# Fitting a minibinder to an acidic carrier domain

How does a small protein grip a surface where carboxylates surround exposed hydrophobic side chains? Covering nonpolar groups is favorable, but stripping water from a charge is costly unless a partner replaces it. The target, a carrier domain-containing protein from Actinomycetes (possibly just one domain), poses this problem to a 94-residue minibinder. All structures and outcomes here come from computational predictions of the complex, not from measurements.

Target sequence: MWWAPPNESEVRFPVASPRIAAENVIREFLGRIKKDPASPLDAPLYADGVGLDSLETAELSALLEDEFGSDPFSSADELPQTLAEVLDHYGAAVEAEAV

Starting binder: SSERIRRIVRSFLKAVVIYQLRNGKVEKLGDEDFRNFLRRFLRRNQGVDFDDVVELLDEFADLSEEELKELFPNASKRRIKVYKKLLEELKELQ

Computed backbone of the complex, before any changes:
Amino acid sequence: MWWAPPNESEVRFPVASPRIAAENVIREFLGRIKKDPASPLDAPLYADGVGLDSLETAELSALLEDEFGSDPFSSADELPQTLAEVLDHYGAAVEAEAV
Amino acid sequence: SSERIRRIVRSFLKAVVIYQLRNGKVEKLGDEDFRNFLRRFLRRNQGVDFDDVVELLDEFADLSEEELKELFPNASKRRIKVYKKLLEELKELQ
Repeated sequence: MWWAPPNESEVRFPVASPRIAAENVIREFLGRIKKDPASPLDAPLYADGVGLDSLETAELSALLEDEFGSDPFSSADELPQTLAEVLDHYGAAVEAEAV
Repeated sequence: SSERIRRIVRSFLKAVVIYQLRNGKVEKLGDEDFRNFLRRFLRRNQGVDFDDVVELLDEFADLSEEELKELFPNASKRRIKVYKKLLEELKELQ
């Protein structure tokens, strides 16, 4: 919705939604810091799942802020607890509203 | 450079706040924990030493909430108050 291609017929698939782009950035980051880039969307981000510590989380926060202009670790009053919650900052999953 | 160090110190402050929020409470970071946390941070940020971070934290502690919002433009008003409280507490460790 807030991300809609200006024209659907020519270059639909090279233009990723912000949510999809953020997922790609996060999974690449996880690989770089030796975490599991294939972590499930519902995996807890911290010690009981992906295993991000506070320094790694701050690095991810800075990366996302640089790439997309904002991130949920900086802007939300409560920290996201799963990968899906991080991605929700960038766009709803397909069924978030009746579009 | 000075701008690079400022960006690094902003990241450090984020890391401390994230640590506090993950534990579900705004807990004062003890002197030993602060030093260990800062050492871990500096190992990841080449070219920045302990004294540079401490000096800049002192500078940041004198900022108003409005000035802190300029430093953390994506932070909510509630988060800015958390940063200000954290900076005041860190100033006491000196």

Initially, the binder's first two helices cover target Ser54, Leu55, Ala58 and Leu79, with lysine and arginine reaching neighboring acids. A later binder loop and helix 5 meet the target from Glu65 to Asp77. Each trial mutates the working design, meaning the best binder so far, which changes only when a variant outranks it.

## The loop, helix 5 and the Leu55 patch

Trial 1, A75G with R79H, ranks far worse. Binder Ala75 only grazes target Ser74, whereas Arg79 on helix 5 hydrogen-bonds to the target backbone at Phe73 and Ala76. Histidine may lack the reach and glycine may loosen the loop, but the mutant cannot be placed reliably enough to tell.

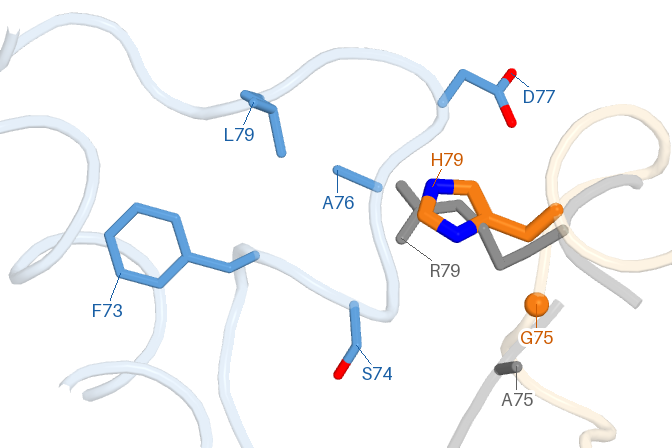
R79H and A75G near target Phe73, Ser74 and Ala76, with old side chains gray, new ones orange and target residues blue. Throughout, dashed lines are the polar contacts of just the one model drawn; only those that persist from model to model count as bonds in the text.

In trial 2, A15Q and R44T lower the predicted affinity. Gln15 on binder helix 1 gains packing against target Leu55 and Ala58. On helix 2, however, threonine loses Arg44's salt bridges to target Glu56 and Glu59 and its contact with Leu55, which may outweigh that gain.

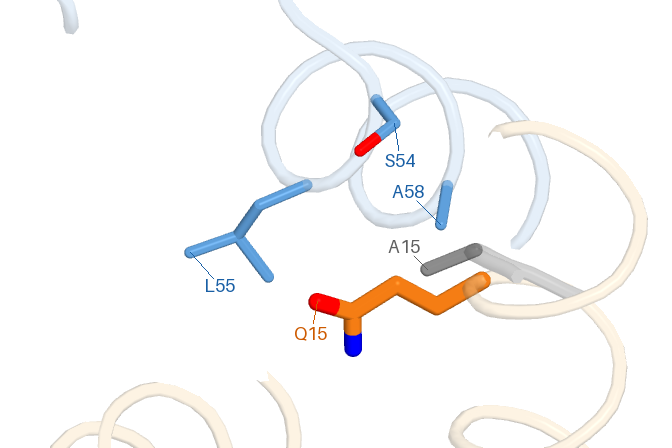
A15Q beside target Ser54, Leu55 and Ala58.

Trial 3 pairs N74K with R78Y, and the modelled interaction gets weaker. Binder Asn74 hydrogen-bonds to both target Glu65 and the Gly69 backbone; lysine keeps only the latter. Binder Tyr78 still rests against target Asp77 but cannot form arginine's salt bridge. Either loss could matter.

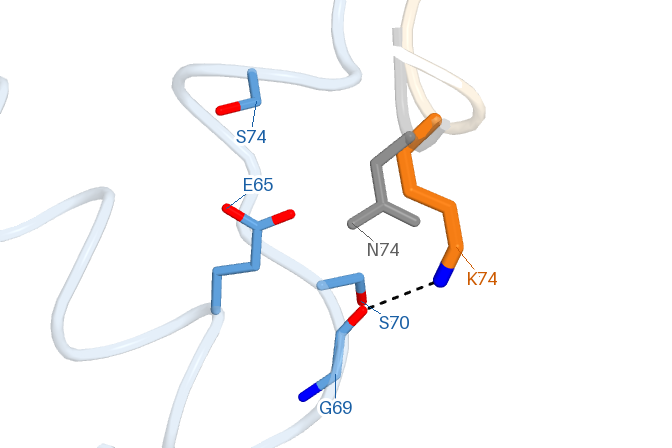
N74K with target Glu65, Gly69 and Ser70.

With S76R and R78H, trial 4 ranks about level. Binder Ser76's hydrogen bond and Arg78's salt bridge to target Asp77 give way to glancing contacts, suggesting that neither is essential.

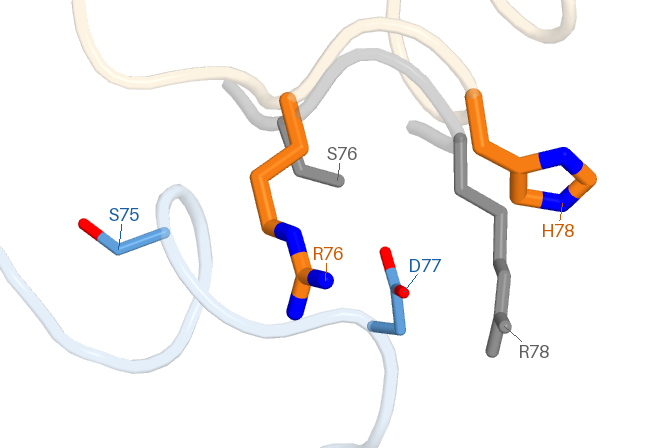
S76R and R78H near target Ser75 and Asp77.

Trial 5, F37Y plus R40E, comes out behind in the prediction. On binder helix 2, Tyr37 keeps contact with target Leu55 but loses Ser54, while Glu40 gives up the salt bridge to target Asp53. The added hydroxyl, the charge reversal or both could be responsible.

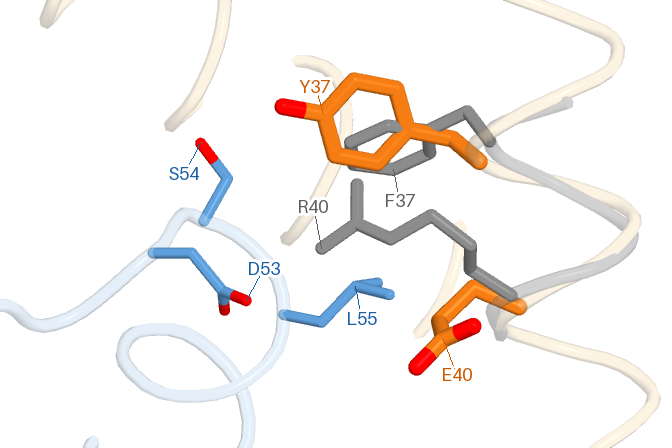
F37Y and R40E around target Asp53, Ser54 and Leu55.

A15D and R79A, in trial 6, are predicted to destabilize the complex severely. No trustworthy arrangement emerges. Plausibly, binder Asp15 forces a charge against target Leu55 and Ala58, while alanine removes Arg79's hydrogen bonds to the target backbone.

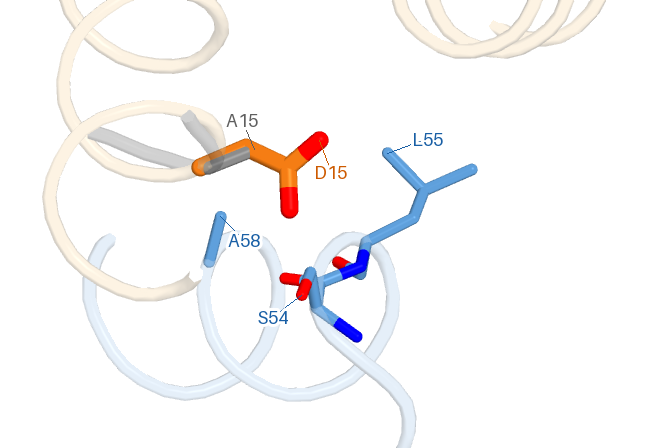
A15D near target Ser54, Leu55 and Ala58.

## In and around helices 1 and 2

Trial 7 introduces Q20A and Q46P and ranks better, becoming the working design. Neither binder position, in helix 1 and a loop respectively, touches the target consistently before or after. Elsewhere, binder Ser76 gains a backbone hydrogen bond to target Ser75, while binder Ile18 loses some packing. Alanine favors helices and proline restricts loops, so a conformational effect is possible, but the contacts do not settle it.

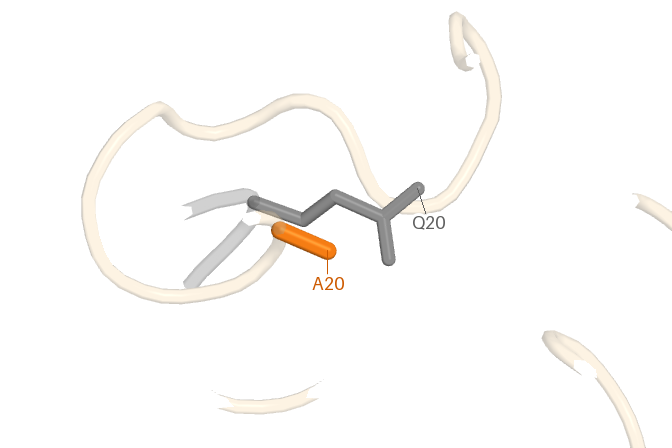
Q20A, with no target residue close enough to draw.

Predicted affinity is much lower in trial 8, with L21W and R40Y. Binder Trp21 still meets target Leu79, and Tyr40 still meets target Leu55, but the salt bridge to target Asp53 disappears. Binder Arg22 also loses its hydrogen bond to target Ser54, so the bulky rings may disturb their neighbors.

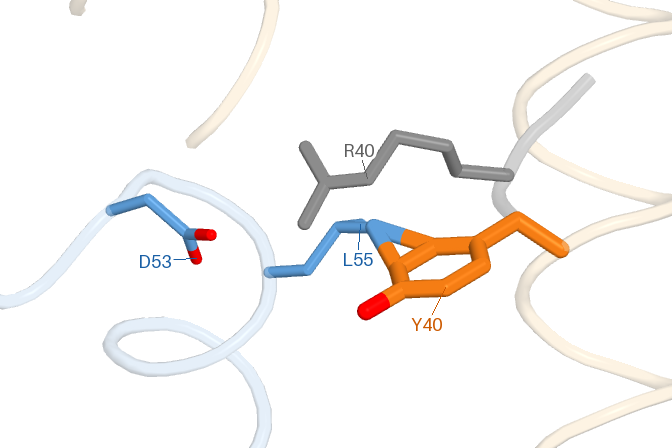
R40Y beside target Asp53 and Leu55.

## The polar rim

Trial 9 combines Y19T and N74T and falls far behind in the prediction. Binder Thr19 exchanges aromatic packing on target Ser54 for a hydrogen bond. In the loop, Thr74 touches target Ser70 and Ser75 but loses the bond to the Gly69 backbone. A new hydrogen bond need not repay what is lost, since polar groups already have partners in water.

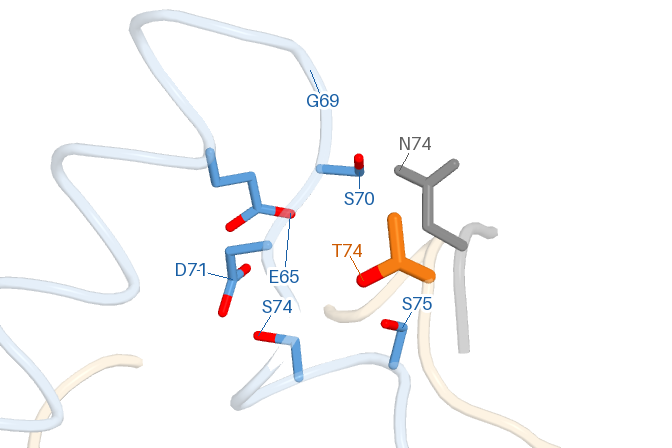
N74T among target Gly69, Ser70 and Ser75.

In trial 10, N74D with R79N weakens the modelled interaction. Binder Asp74 bonds to the backbone of target Asp71, close to that residue's negative charge. Binder Arg79 reaches the target backbone at Phe73, Ser74, Ala76 and Asp77 in the working design, but the shorter asparagine reaches only Ser74, a plausible cost.

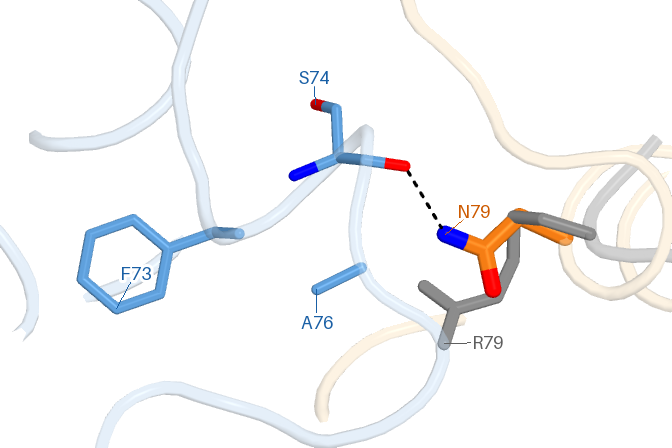
R79N near target Phe73, Ser74 and Ala76, with the old binder laid onto the new pose.

R22W and R40I make trial 11 rank far worse. Binder Trp22 still lies against target Tyr46 but lacks arginine's hydrogen bonds to target Ser54 and the Leu52 backbone. Binder Ile40 keeps target Leu55 and loses the Asp53 salt bridge. Hydrophobic bulk seems a poor substitute for these polar contacts together.

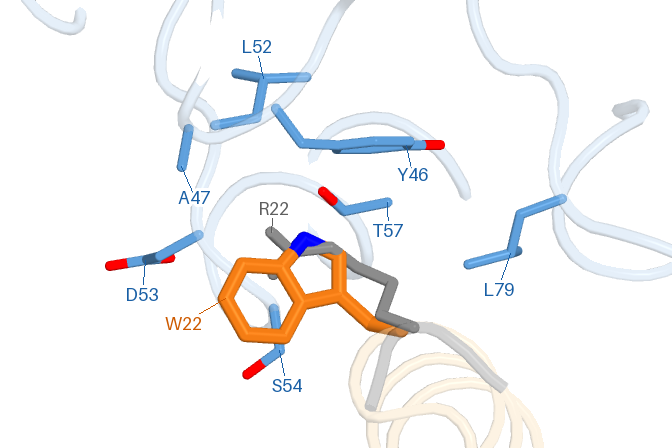
R22W with target Tyr46, Leu52, Asp53 and Ser54.

Trial 12, R10G with Y83Q, is predicted to destabilize the complex. The binder loses Arg10's salt bridge to target Glu65 and Tyr83's faint contact with target Ser74. Glycine may also make helix 1 less stable.

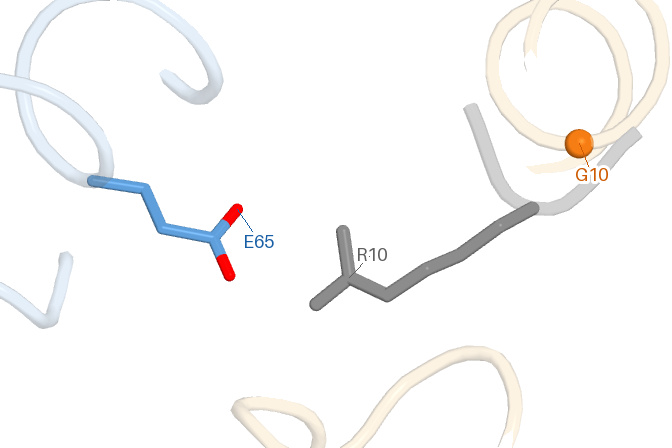
R10G near target Glu65.

## The helical face and the binder loop

Trial 13 brings S11I and N74D, and predicted affinity is higher; both are carried forward. Binder Ser11 has no lasting contact, whereas isoleucine covers target Ala58 and Ala62, whose small side chains leave room for it. Binder Asp74 again bonds to the target Asp71 backbone, and binder Arg7 gains a salt bridge to target Asp66. The new hydrophobic packing is an attractive explanation, though S11I is not tested alone.

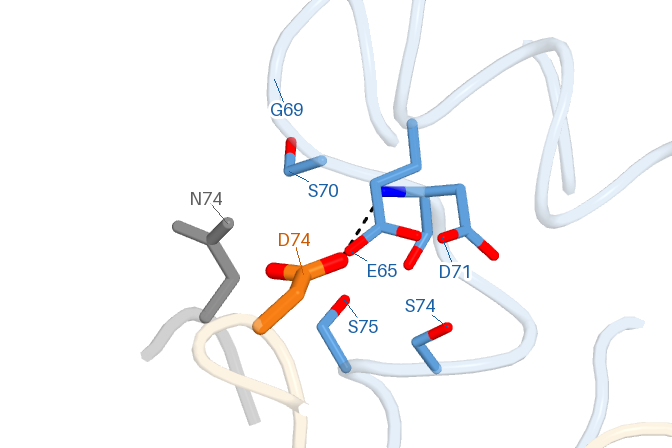
N74D among target Ser70, Asp71, Ser74 and Ser75.

In trial 14, R40E and the reversion D74N come out ahead in the prediction, giving a new working design. Binder Asn74 bonds to target Glu65 and the Gly69 backbone, and the like-charge pairing with target Asp71 ends. Binder Glu40 retains target Leu55 but loses the Asp53 salt bridge. Since R40E also appears in the lower-ranked trial 5, it may be merely tolerated.

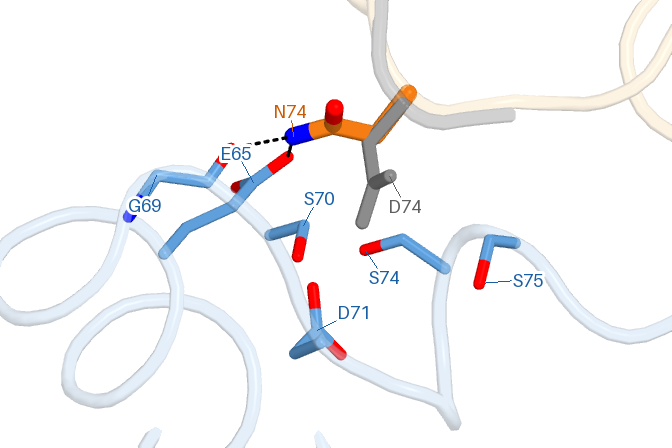
D74N with target Glu65, Gly69, Ser70 and Asp71.

Trial 15, L21Y with F41I, leaves predicted affinity essentially unchanged. Binder Tyr21 touches target Asp77 as well as Leu79, and binder Ile41 preserves contact with target Leu55. Elsewhere, binder Arg78 gains a salt bridge to target Asp77 while binder Ile18 loses target Leu79, so the changes may cancel.

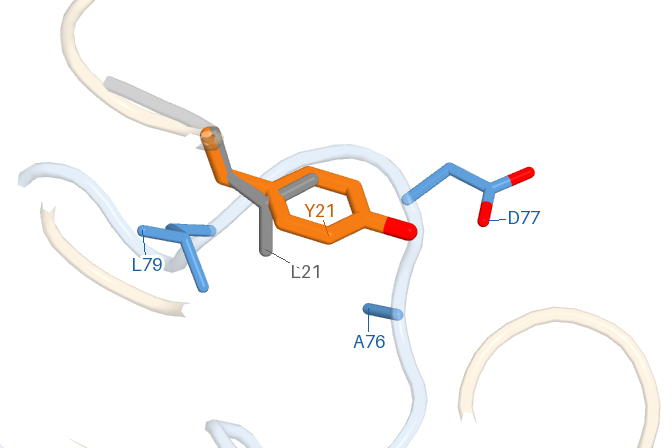
L21Y near target Asp77 and Leu79.

E40R and S76T make little difference to the modelled interaction in trial 16. The restored binder Arg40 only brushes target Leu55 and does not recover its salt bridge. Binder Thr76 keeps serine's hydrogen bond to target Asp77 and adds packing, without a net gain for the pair.

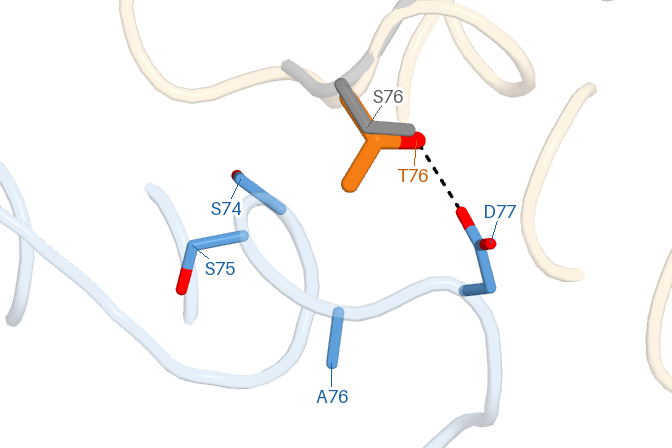
S76T beside target Ser75, Ala76 and Asp77.

Trial 17, R7K plus A75E, roughly ties with the working design, which stays in place. Binder Lys7 preserves the salt bridge to target Asp66, suggesting that either positive side chain serves. Binder Glu75 adds a hydrogen bond to target Ser74, perhaps offset by bringing another acid toward an acidic surface.

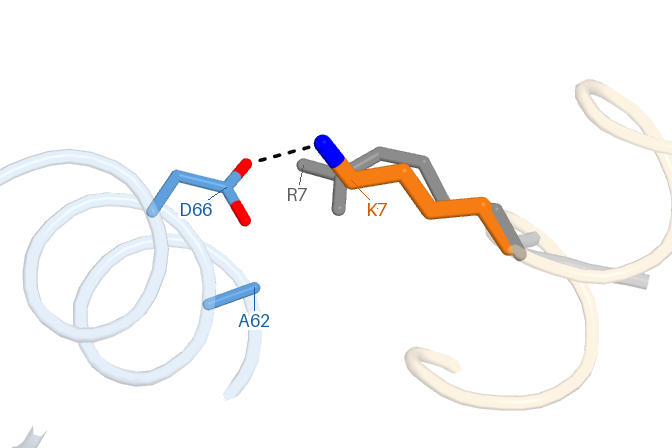
R7K near target Ala62 and Asp66.

## The whole interface

The best design comes from trial 14. It carries S11I, Q20A, R40E and Q46P, ranks far better than the start and has a confidently predicted interface.

Final binder: SSERIRRIVRIFLKAVVIYALRNGKVEKLGDEDFRNFLREFLRRNPGVDFDDVVELLDEFADLSEEELKELFPNASKRRIKVYKKLLEELKELQ

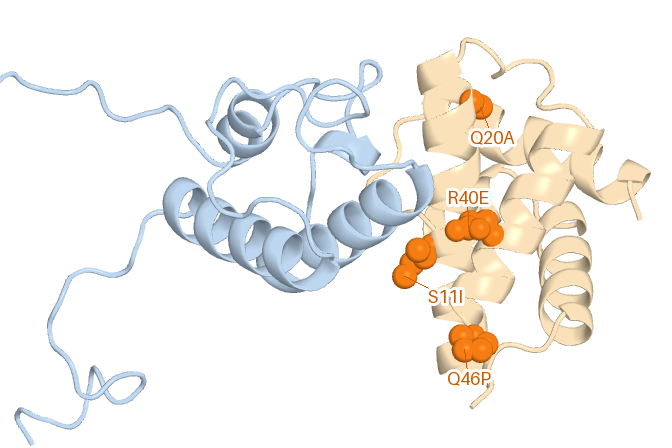
The final complex, with the target pale blue, the binder pale orange and side chains that differ from the start as orange spheres.

The predictions favor a hydrophobic center. Binder Ile11, Ile18 and Leu21 together cover target Ala58, Ala62 and Leu79, while binder Ala15, Phe37 and Phe41 surround target Leu55. Around this center they favor selectively placed positive charges: binder Arg7 (or lysine) by target Asp66, Lys14 by target Glu65, and Arg44 by target Asp53. Binder Arg22 lies against target Tyr46 and Leu79, and position 40 can do without a positive charge.

Along the target's Gly69 to Asp77 stretch, the preferred binder offers a neutral amide at 74, a small hydroxyl at 76 (apparently optional) and a long arginine at 79 to reach the backbone. Ala20 and Pro46 are favored as a pair despite making no consistent contact.

Because mutations come in pairs, the cautions are tentative. The predictions argue against shortening binder Arg79 or Arg44, putting polar residues at 15 or glycine at 10, placing lysine or threonine at 74, and swapping the arginines at 22 and 40 for bulky, largely nonpolar side chains.